Biochemist: The target is a LysR-type helix-turn-helix domain from a Thermofilaceae protein. Where is the binding site?

Structural biologist: It covers a mostly helical surface and the neighbouring loops, with aromatic, basic and glycine residues exposed.

Biochemist: The target sequence is: MVKISARTKLWLTANGKPLIGEGGYLLLKKIEEKGSLVKAAEELGVSYSFAWRYLQRVEKLLGKKVVESHRGGGERGGTSLTPEGRLLVQLYERARKLVERSIEEFVKGAPEL

The starting binder, an 86-residue miniprotein, is: MDEEEAADIIIDAFDQVQGIPDPDERRQLRRLLRELGDRVFDAPESASFDRLRDDMKDLIRRRLRRVDRKDRDARRLLRELLDGLD

In silico complex, binder last:
């Protein structure tokens, strides 16, 4: 007897191009939690340059800022999400929950082979 | 291929790595992606992109030779990276 399941990959798109996937989602979440792009990058195991370039791609494609730098964020200033950045996090979470529910229903209905 | 395309490939790979269930595979791939990003995002303006591409392919090939054959998600991503750089 073999049980069948499914895995998916999820990313949001804008104008047919990748906007954020799970990595971008985690990056935005970590920025929100830590108030710091440097700390967010460290926790995800990427360089500051990589994290900044990721966000630049998102902002260029979206035509809007998703993060904001400011002086009041601790040792060297901080980074916070804009309303658009927070919206992206929420949209990703909503899409992920819908996909997860669909996969769960598929697995429950799938026969063993 | 240009620098923007290479950056897109690395960024898209980072998104895919987060979905890999095995933490050891994720860690190995994140380390590779850090090395690749350093080459692409911090390259001097005078660097030839063909040379950067070849260096990146060499790094990926070296990693591919070192990952365990049972690490299927890591091996698949590494092959996708090589294909994208061609």
């Amino acid at each position: 007897m073999v049980k069948i399941s499914a895995r998916t990959k999820l990313w949001l798109t804008a104008n047919g191009k990748p906007l954020i996937g799970e990595g971008g989602y985690l990056l935005l979440k970590k920025i929100e939690e830590k108030g710091s792009l440097v700390k967010a990058a460290e926790e995800l195991g990427v360089s500051y340059s990589f994290a900044w370039r990721y966000l630049q791609r998102v902002e260029k494609l979206l035509g809007k800022k998703v993060v904001e730098s400011h002086r009041g964020g601790g040792e060297r200033g901080g980074t916070s999400l804009t309303p658009e950045g927070r919206l992206l996090v929420q949209l990703y979470e909503r899409a992920r929950k819908l996909v997860e529910r669909s996969i769960e229903e598929f697995v429950k209905g799938a026969p063993e082979l | 291929m240009d620098e923007e395309e290479a950056a897109d490939i690395i960024i898209d790979a980072f998104d895919q790595v987060q979905g890999i269930p095995d933490p050891d595979e994720r860690r190995q791939l994140r380390r590779l992606l850090r090395e690749l990003g350093d080459r692409v995002f911090d390259a001097p303006e005078s660097a030839s992109f063909d040379r950067l591409r070849d260096d990146m392919k060499d790094l990926i090939r070296r990693r591919l030779r070192r990952v365990d054959r049972k690490d299927r998600d890591a091996r698949r991503l590494l092959r996708e990276l090589l294909d994208g750089l061609d």

Structural biologist: All the structures and the effects of each replacement come from computer prediction, and none is measured. Each candidate is made from, and compared with, the best design so far, called the template.

Biochemist: The binder's Phe41, in helix 2, lies against the target's Ser49, Phe50 and Arg53. Does Phe41Val reduce affinity?

Structural biologist: No, predicted affinity seems steady, and the template stays. Valine still meets Ser49 and Phe50, with a hydrogen bond to Arg53 involving backbone. The binder docks differently, though, so the tie says little about the original pocket.

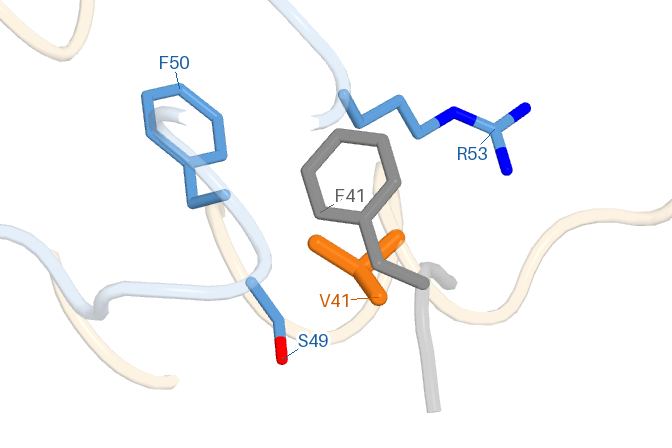
Phe41Val beside Ser49, Phe50 and Arg53, with the old side chain gray, the new one orange and target residues blue. Each close-up shows one of several predicted models, with close polar atoms joined by dashes; the discussion ignores those that don't recur across predictions.

Biochemist: The binder's Arg34, in helix 2, grazes the target's Gly45, Val46 and Ser47. Does Arg34Tyr gain or lose affinity?

Structural biologist: It loses predicted affinity and is dropped. Tyrosine presses more closely on that loop, but the binder's Glu4 loses its salt bridge to the target's Lys60. Perhaps the rigid ring nudges the binder out of position.

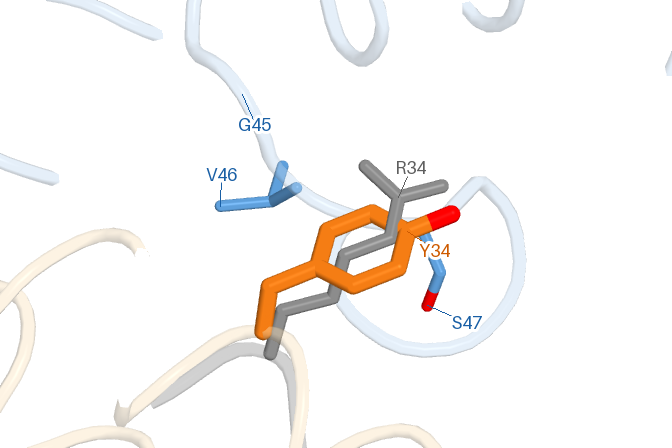
Arg34Tyr with the target's Gly45, Val46 and Ser47.

Biochemist: The binder's Gly19, in helix 1, just brushes the target's Glu22. Can Gly19Ser out-bind the template?

Structural biologist: Yes, it is predicted to, and it becomes the template. Serine makes only faint contact with the target's Arg7, Lys9 and Glu22, which hardly explains the gain. Replacing a flexible glycine may steady the end of the helix.

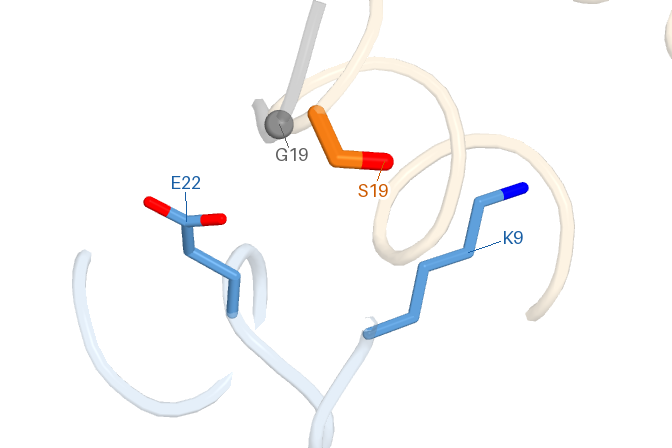
Gly19Ser with the target's Lys9 and Glu22.

Biochemist: Next door, the binder's Gln18 rests on the target's Glu22, Gly23 and Leu26. What does Gln18Pro do to affinity?

Structural biologist: It reduces it in the prediction, so glutamine stays. Proline meets the same residues, and hydrogen bonds appear from the binder's Asp15 and Gln16 to the target's Gly23 and Lys9, respectively. However, the binder's Phe14 leaves the target's Leu44. Proline may distort the helix here, though the contacts don't settle it.

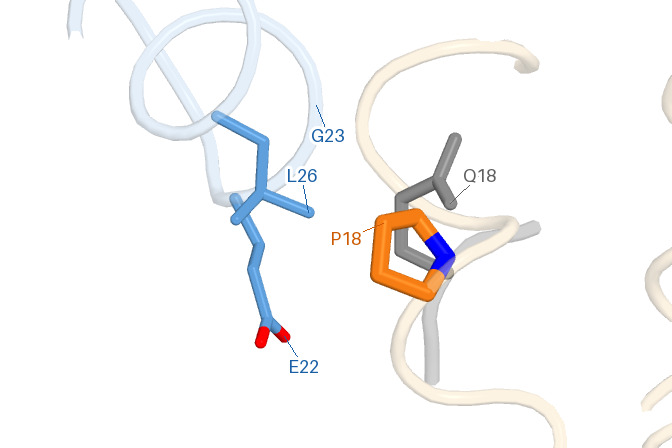
Gln18Pro with the target's Glu22, Gly23 and Leu26.

Biochemist: The binder's Phe14, in helix 1, nestles among the target's Gly23, Leu44, Val46, Phe50 and Tyr54. Does Phe14Ile weaken binding?

Structural biologist: Yes, modelled binding is far weaker, and the candidate is discarded. The binder shifts to another pose, where isoleucine reaches only the target's Gly45 and Val46. A shorter, branched side chain probably cannot fill the hydrophobic pocket as the ring does.

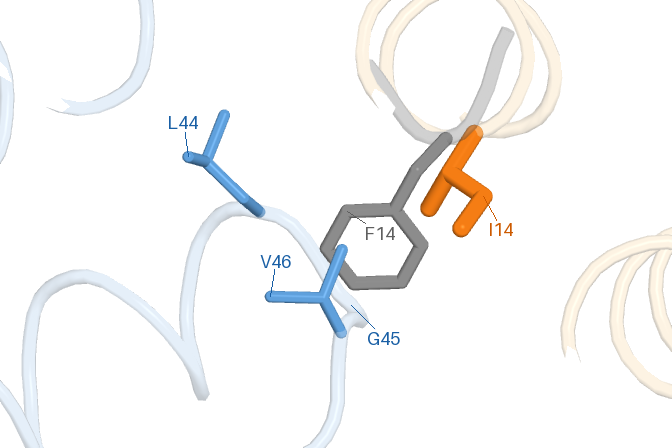
Phe14Ile with the target's Leu44, Gly45 and Val46, the old binder superimposed on the new pose.

Biochemist: The binder's Arg30, in helix 2, has no lasting contact with the target. Would Arg30Met help or hurt?

Structural biologist: It is predicted to help, and this is the new template. Methionine skims the target's Leu44, Gly45 and Val46, while the binder's Phe14 loses touch with Leu44. An uncharged side chain may suit this nonpolar patch, though the contact is light.

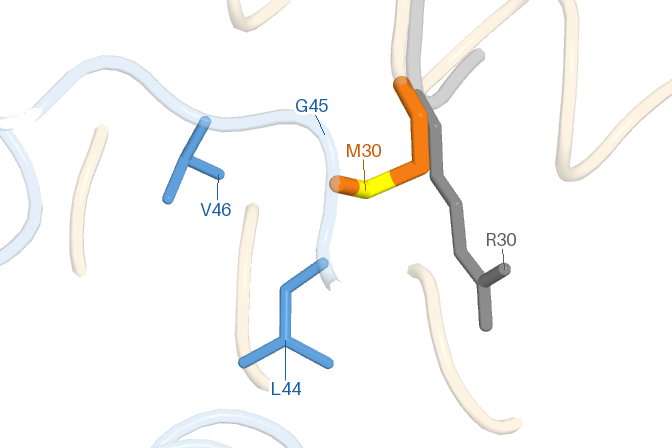
Arg30Met with the target's Leu44, Gly45 and Val46.

Biochemist: The binder's Ile11, in helix 1, sits against the target's Phe50, Arg53, Tyr54 and Arg57. Does Ile11Tyr reduce affinity?

Structural biologist: Yes, predicted affinity falls sharply, so isoleucine stays. Tyrosine keeps the same neighbours, and the binder's Gln16 gains a hydrogen bond to the target's Lys9. But the binder's Asp8 and Asp12 lose their salt bridges to the target's Arg57, and its Arg34 leaves the target's Val46. The polar hydroxyl may be hard to accommodate here.

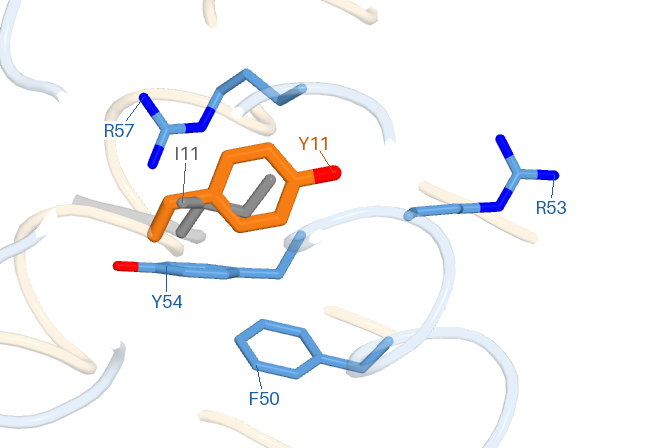
Ile11Tyr with the target's Phe50, Arg53, Tyr54 and Arg57.

Biochemist: The binder's Pro21, in a loop, leans on the target's Arg7. Does Pro21Glu gain or lose affinity?

Structural biologist: Neither; computed affinity is conserved, and proline stays. Glutamate keeps the contact and adds a salt bridge to Arg7. Water competes for exposed charges, which may be why the pair adds nothing evident.

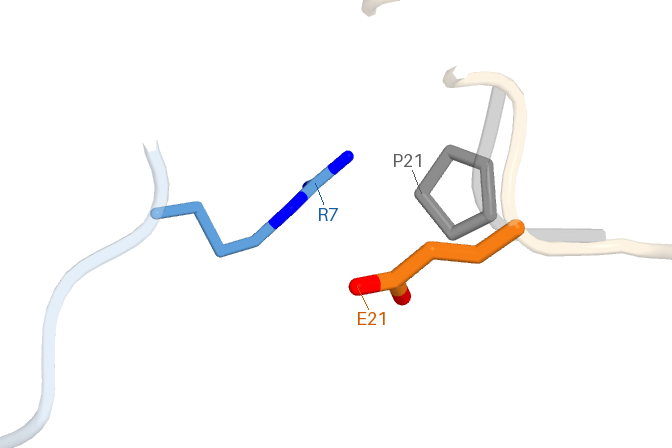
Pro21Glu with the target's Arg7.

Biochemist: In the present template, the binder's Arg34 lies along the target's Val46 and Ser47. Can Arg34Lys out-bind it?

Structural biologist: No, the prediction is a tie, and arginine remains. Lysine only grazes the target's Gly45. Given the tyrosine result, this position seems to tolerate a flexible, basic side chain without needing close contact.

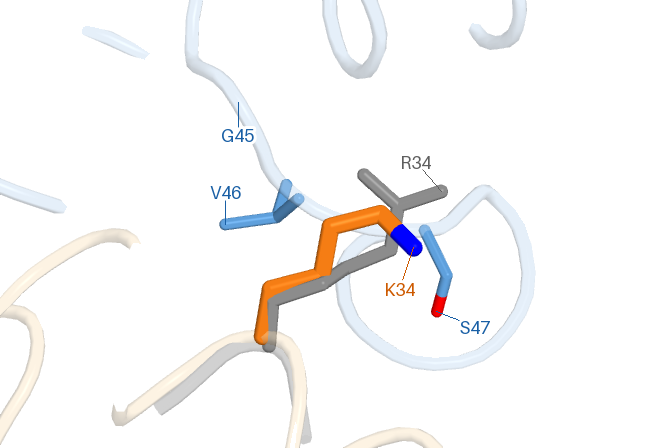
Arg34Lys with the target's Gly45, Val46 and Ser47.

Biochemist: The binder's Ile10, in helix 1, touches the target's Phe50. What does Ile10Leu do to affinity?

Structural biologist: It leaves predicted affinity about the same, so the template holds. Leucine only brushes Phe50, and the binder's Ile11 loses that ring, while its Ala7 settles against the target's Arg53. These small shifts may cancel.

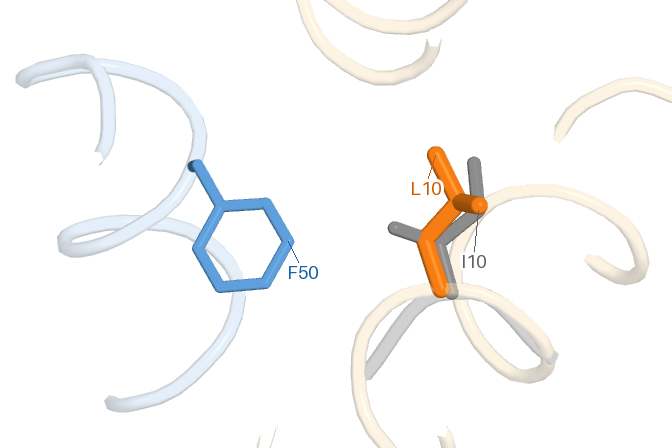
Ile10Leu with the target's Phe50.

Biochemist: Take the same Ile10, against the target's Phe50. Does Ile10Val weaken binding?

Structural biologist: No, modelled binding looks unaffected, and the template is unchanged. Valine still reaches Phe50, so the exact shape of this aliphatic side chain seems to matter little.

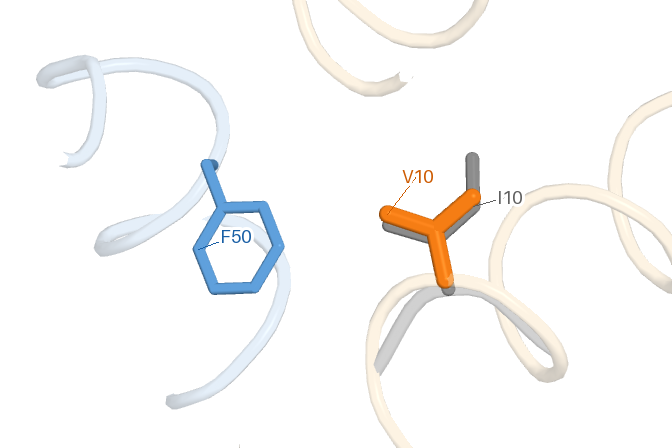
Ile10Val with the target's Phe50.

Biochemist: Consider Ile10Leu/Ile11Phe/Gln18Pro/Leu52Ile. The binder's Ile10 meets the target's Phe50, Ile11 meets Phe50, Arg53, Tyr54 and Arg57, and Gln18 meets Glu22, Gly23 and Leu26. Its Leu52, in helix 3, has no stable target contact. Would the set help or hurt?

Structural biologist: It helps in the prediction, and all four replacements enter the template. Each keeps its predecessor's partners, with Ile52 still making no stable contact. The binder's Glu3 gains a salt bridge to the target's Arg53, and its Phe14 and Asp15 reach the target's Leu27 and Trp11, respectively. Its Asp8 and Asp12 bridges to the target's Arg57 go, as does its Asp42 hydrogen bond to the target's Ser49.

Phenylalanine may suit the aromatic patch by offering a ring without tyrosine's hydroxyl, but no replacement can take sole credit. Alone, Ile10Leu ties and Gln18Pro loses on earlier templates, so context may matter. The Arg57 bridges also vanish with Ile11Tyr, so their loss alone is unlikely to explain that drop.

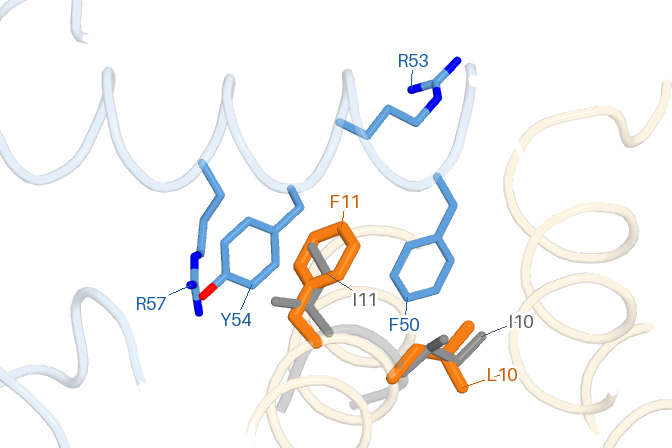
Ile11Phe and Ile10Leu with the target's Phe50, Arg53, Tyr54 and Arg57.

Biochemist: The binder's Met30 now rests on the target's Gly45. Does Met30Ala reduce affinity?

Structural biologist: No, predicted affinity seems steady, and methionine is retained. Alanine still meets Gly45, although the binder's Asp15 loses a hydrogen bond to the target's Gly23 backbone. The earlier gain may owe more to removing arginine near a basic target than to methionine's length.

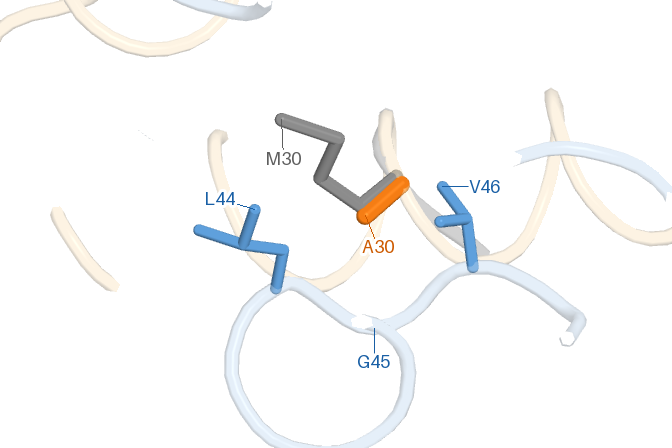
Met30Ala with the target's Leu44, Gly45 and Val46.

Biochemist: Now Glu4Asp/Phe11Leu/Asp15Glu/Leu33Met. The binder's Glu4 pairs with the target's Lys60, Phe11 occupies the patch from Phe50 to Arg57, and Leu33 touches Phe50. Its Asp15 lies against the target's Trp11 and hydrogen-bonds to Tyr54 and the backbone from Gly21 to Gly24. Does this candidate gain or lose affinity?

Structural biologist: It loses a great deal of predicted affinity and is set aside. The binder's Asp4 switches to the target's Arg53, and its Glu3 loses that partner. Leu11 and Met33 keep their neighbours, and Glu15 still bonds to the backbone and Tyr54. The Arg57 bridges return, but binder contacts with the target's Trp11 and Leu27 go. A smaller residue at 11 and a longer one at 15 may spoil the fit, though neither is isolated.

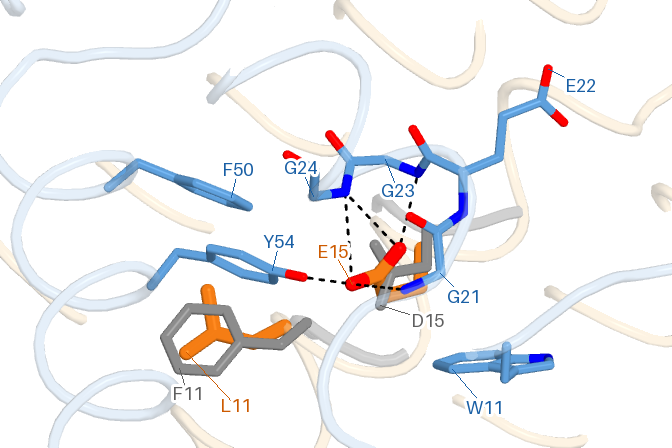
Asp15Glu and Phe11Leu with the target's Trp11, Gly21, Glu22, Gly23, Gly24, Phe50 and Tyr54.

Biochemist: Take Glu3Arg/Pro18Trp/Arg34Lys/Asp38Ile. The binder's Glu3 pairs with the target's Arg53, Pro18 covers Glu22, Gly23 and Leu26, Arg34 meets Val46 and Ser47, and Asp38 skims Ser47. Can this out-bind the template?

Structural biologist: No, it ties in the prediction and is not adopted. The binder's Arg3 and Ile38 make no lasting contact and Lys34 only grazes the target's Gly45, while Trp18 extends to the target's Leu44. Elsewhere, the binder picks up the target's Arg7 and Ser49 through Pro21 and Asp42, but its Leu10, Phe14 and Asp15 lose Phe50, Leu27 and Trp11, respectively. Gains and losses may balance.

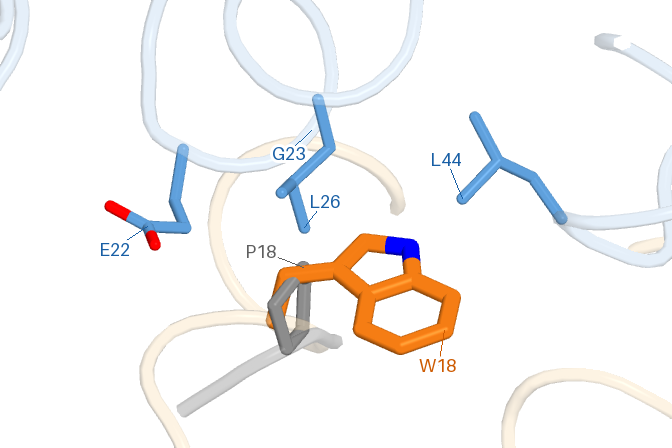
Pro18Trp with the target's Glu22, Gly23, Leu26 and Leu44.

Biochemist: Then Phe11Trp/Asp15Glu/Arg31Leu/Asp42Glu. The binder's Phe11 sits in the target's Phe50 and Tyr54 patch, and Asp15 bonds to Tyr54 and the backbone from Gly21 to Gly24. Its Arg31 and Asp42 lightly touch the target's Gly45 and Ser49, respectively. What does this do to affinity?

Structural biologist: It lowers computed affinity, so the template stands. The binder's new Trp11 and Leu31 keep the same neighbours, and Glu42 hydrogen-bonds to the target's Ser49. Glu15 retains bonds to the backbone and Tyr54, but trades the target's Trp11 for Ile20. The binder's Glu4 loses the target's Lys60, and its Phe14 loses Leu27. Both candidates carrying Asp15Glu fare poorly, but both also change position 11, so the cause is unresolved.

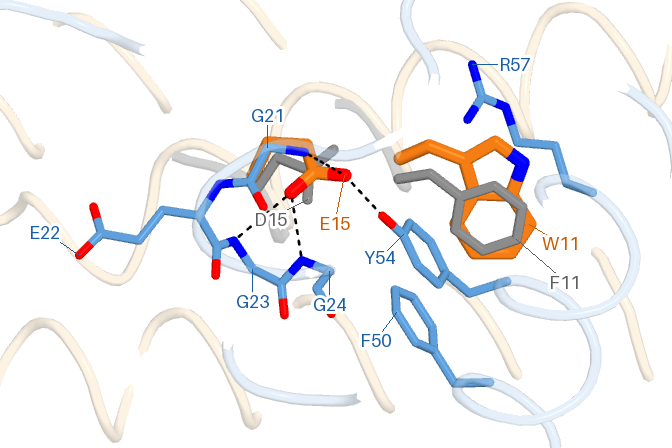
Asp15Glu and Phe11Trp with the target's Gly21, Glu22, Gly23, Gly24, Phe50, Tyr54 and Arg57.

Biochemist: The binder's Asp73, in helix 4, forms a salt bridge with the target's Arg7. Does Asp73Glu weaken binding?

Structural biologist: No, predicted binding looks unaffected, and aspartate stays. Glutamate gives up the bridge and just brushes the target's Lys9, while the binder's Arg76 comes near that same positive charge. As at position 21, pairing with Arg7 seems to count for little.

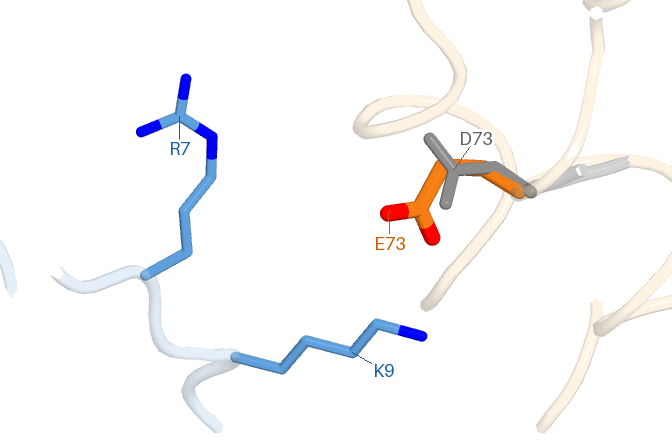
Asp73Glu with the target's Arg7 and Lys9.

Biochemist: Which design is best overall?

Structural biologist: The one carrying Ile10Leu/Ile11Phe/Gln18Pro/Gly19Ser/Arg30Met/Leu52Ile. It is predicted to bind far better than the starting design, with a confidently modelled interface.

Its sequence is: MDEEEAADILFDAFDQVPSIPDPDERRQLMRLLRELGDRVFDAPESASFDRIRDDMKDLIRRRLRRVDRKDRDARRLLRELLDGLD

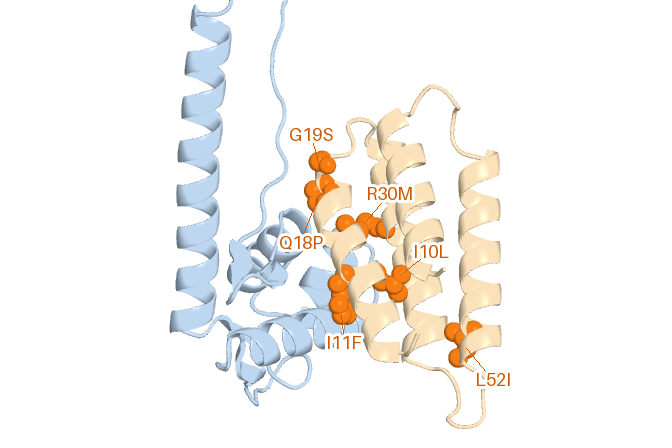
The whole final complex, with the target pale blue, the binder pale orange and side chains that differ from the start as orange spheres.

Biochemist: So what does this target want from a binder?

Structural biologist: The predictions favor a helix 1 that puts hydrophobic side chains against the target's Phe50 and Tyr54. Binder position 14 has the clearest case for phenylalanine. Position 11 also holds phenylalanine in the best design, though it arrives with other replacements, and position 10 accepts isoleucine, leucine or valine. The binder's Asp15 offers a short acidic side chain to the target's Tyr54 and glycine-rich backbone.

Around that core, the predictions favor serine over glycine at binder position 19, an uncharged residue at 30, and arginine or lysine at 34. The binder's Glu3 and Glu4 complement the target's Arg53 and Lys60, while salt bridges to the target's Arg7 and Arg57 look dispensable. The predictions argue against isoleucine at 14, tyrosine at 11 or 34, and proline at 18 as a lone replacement. Less certainly, they discourage glutamate at 15 combined with leucine or tryptophan at 11.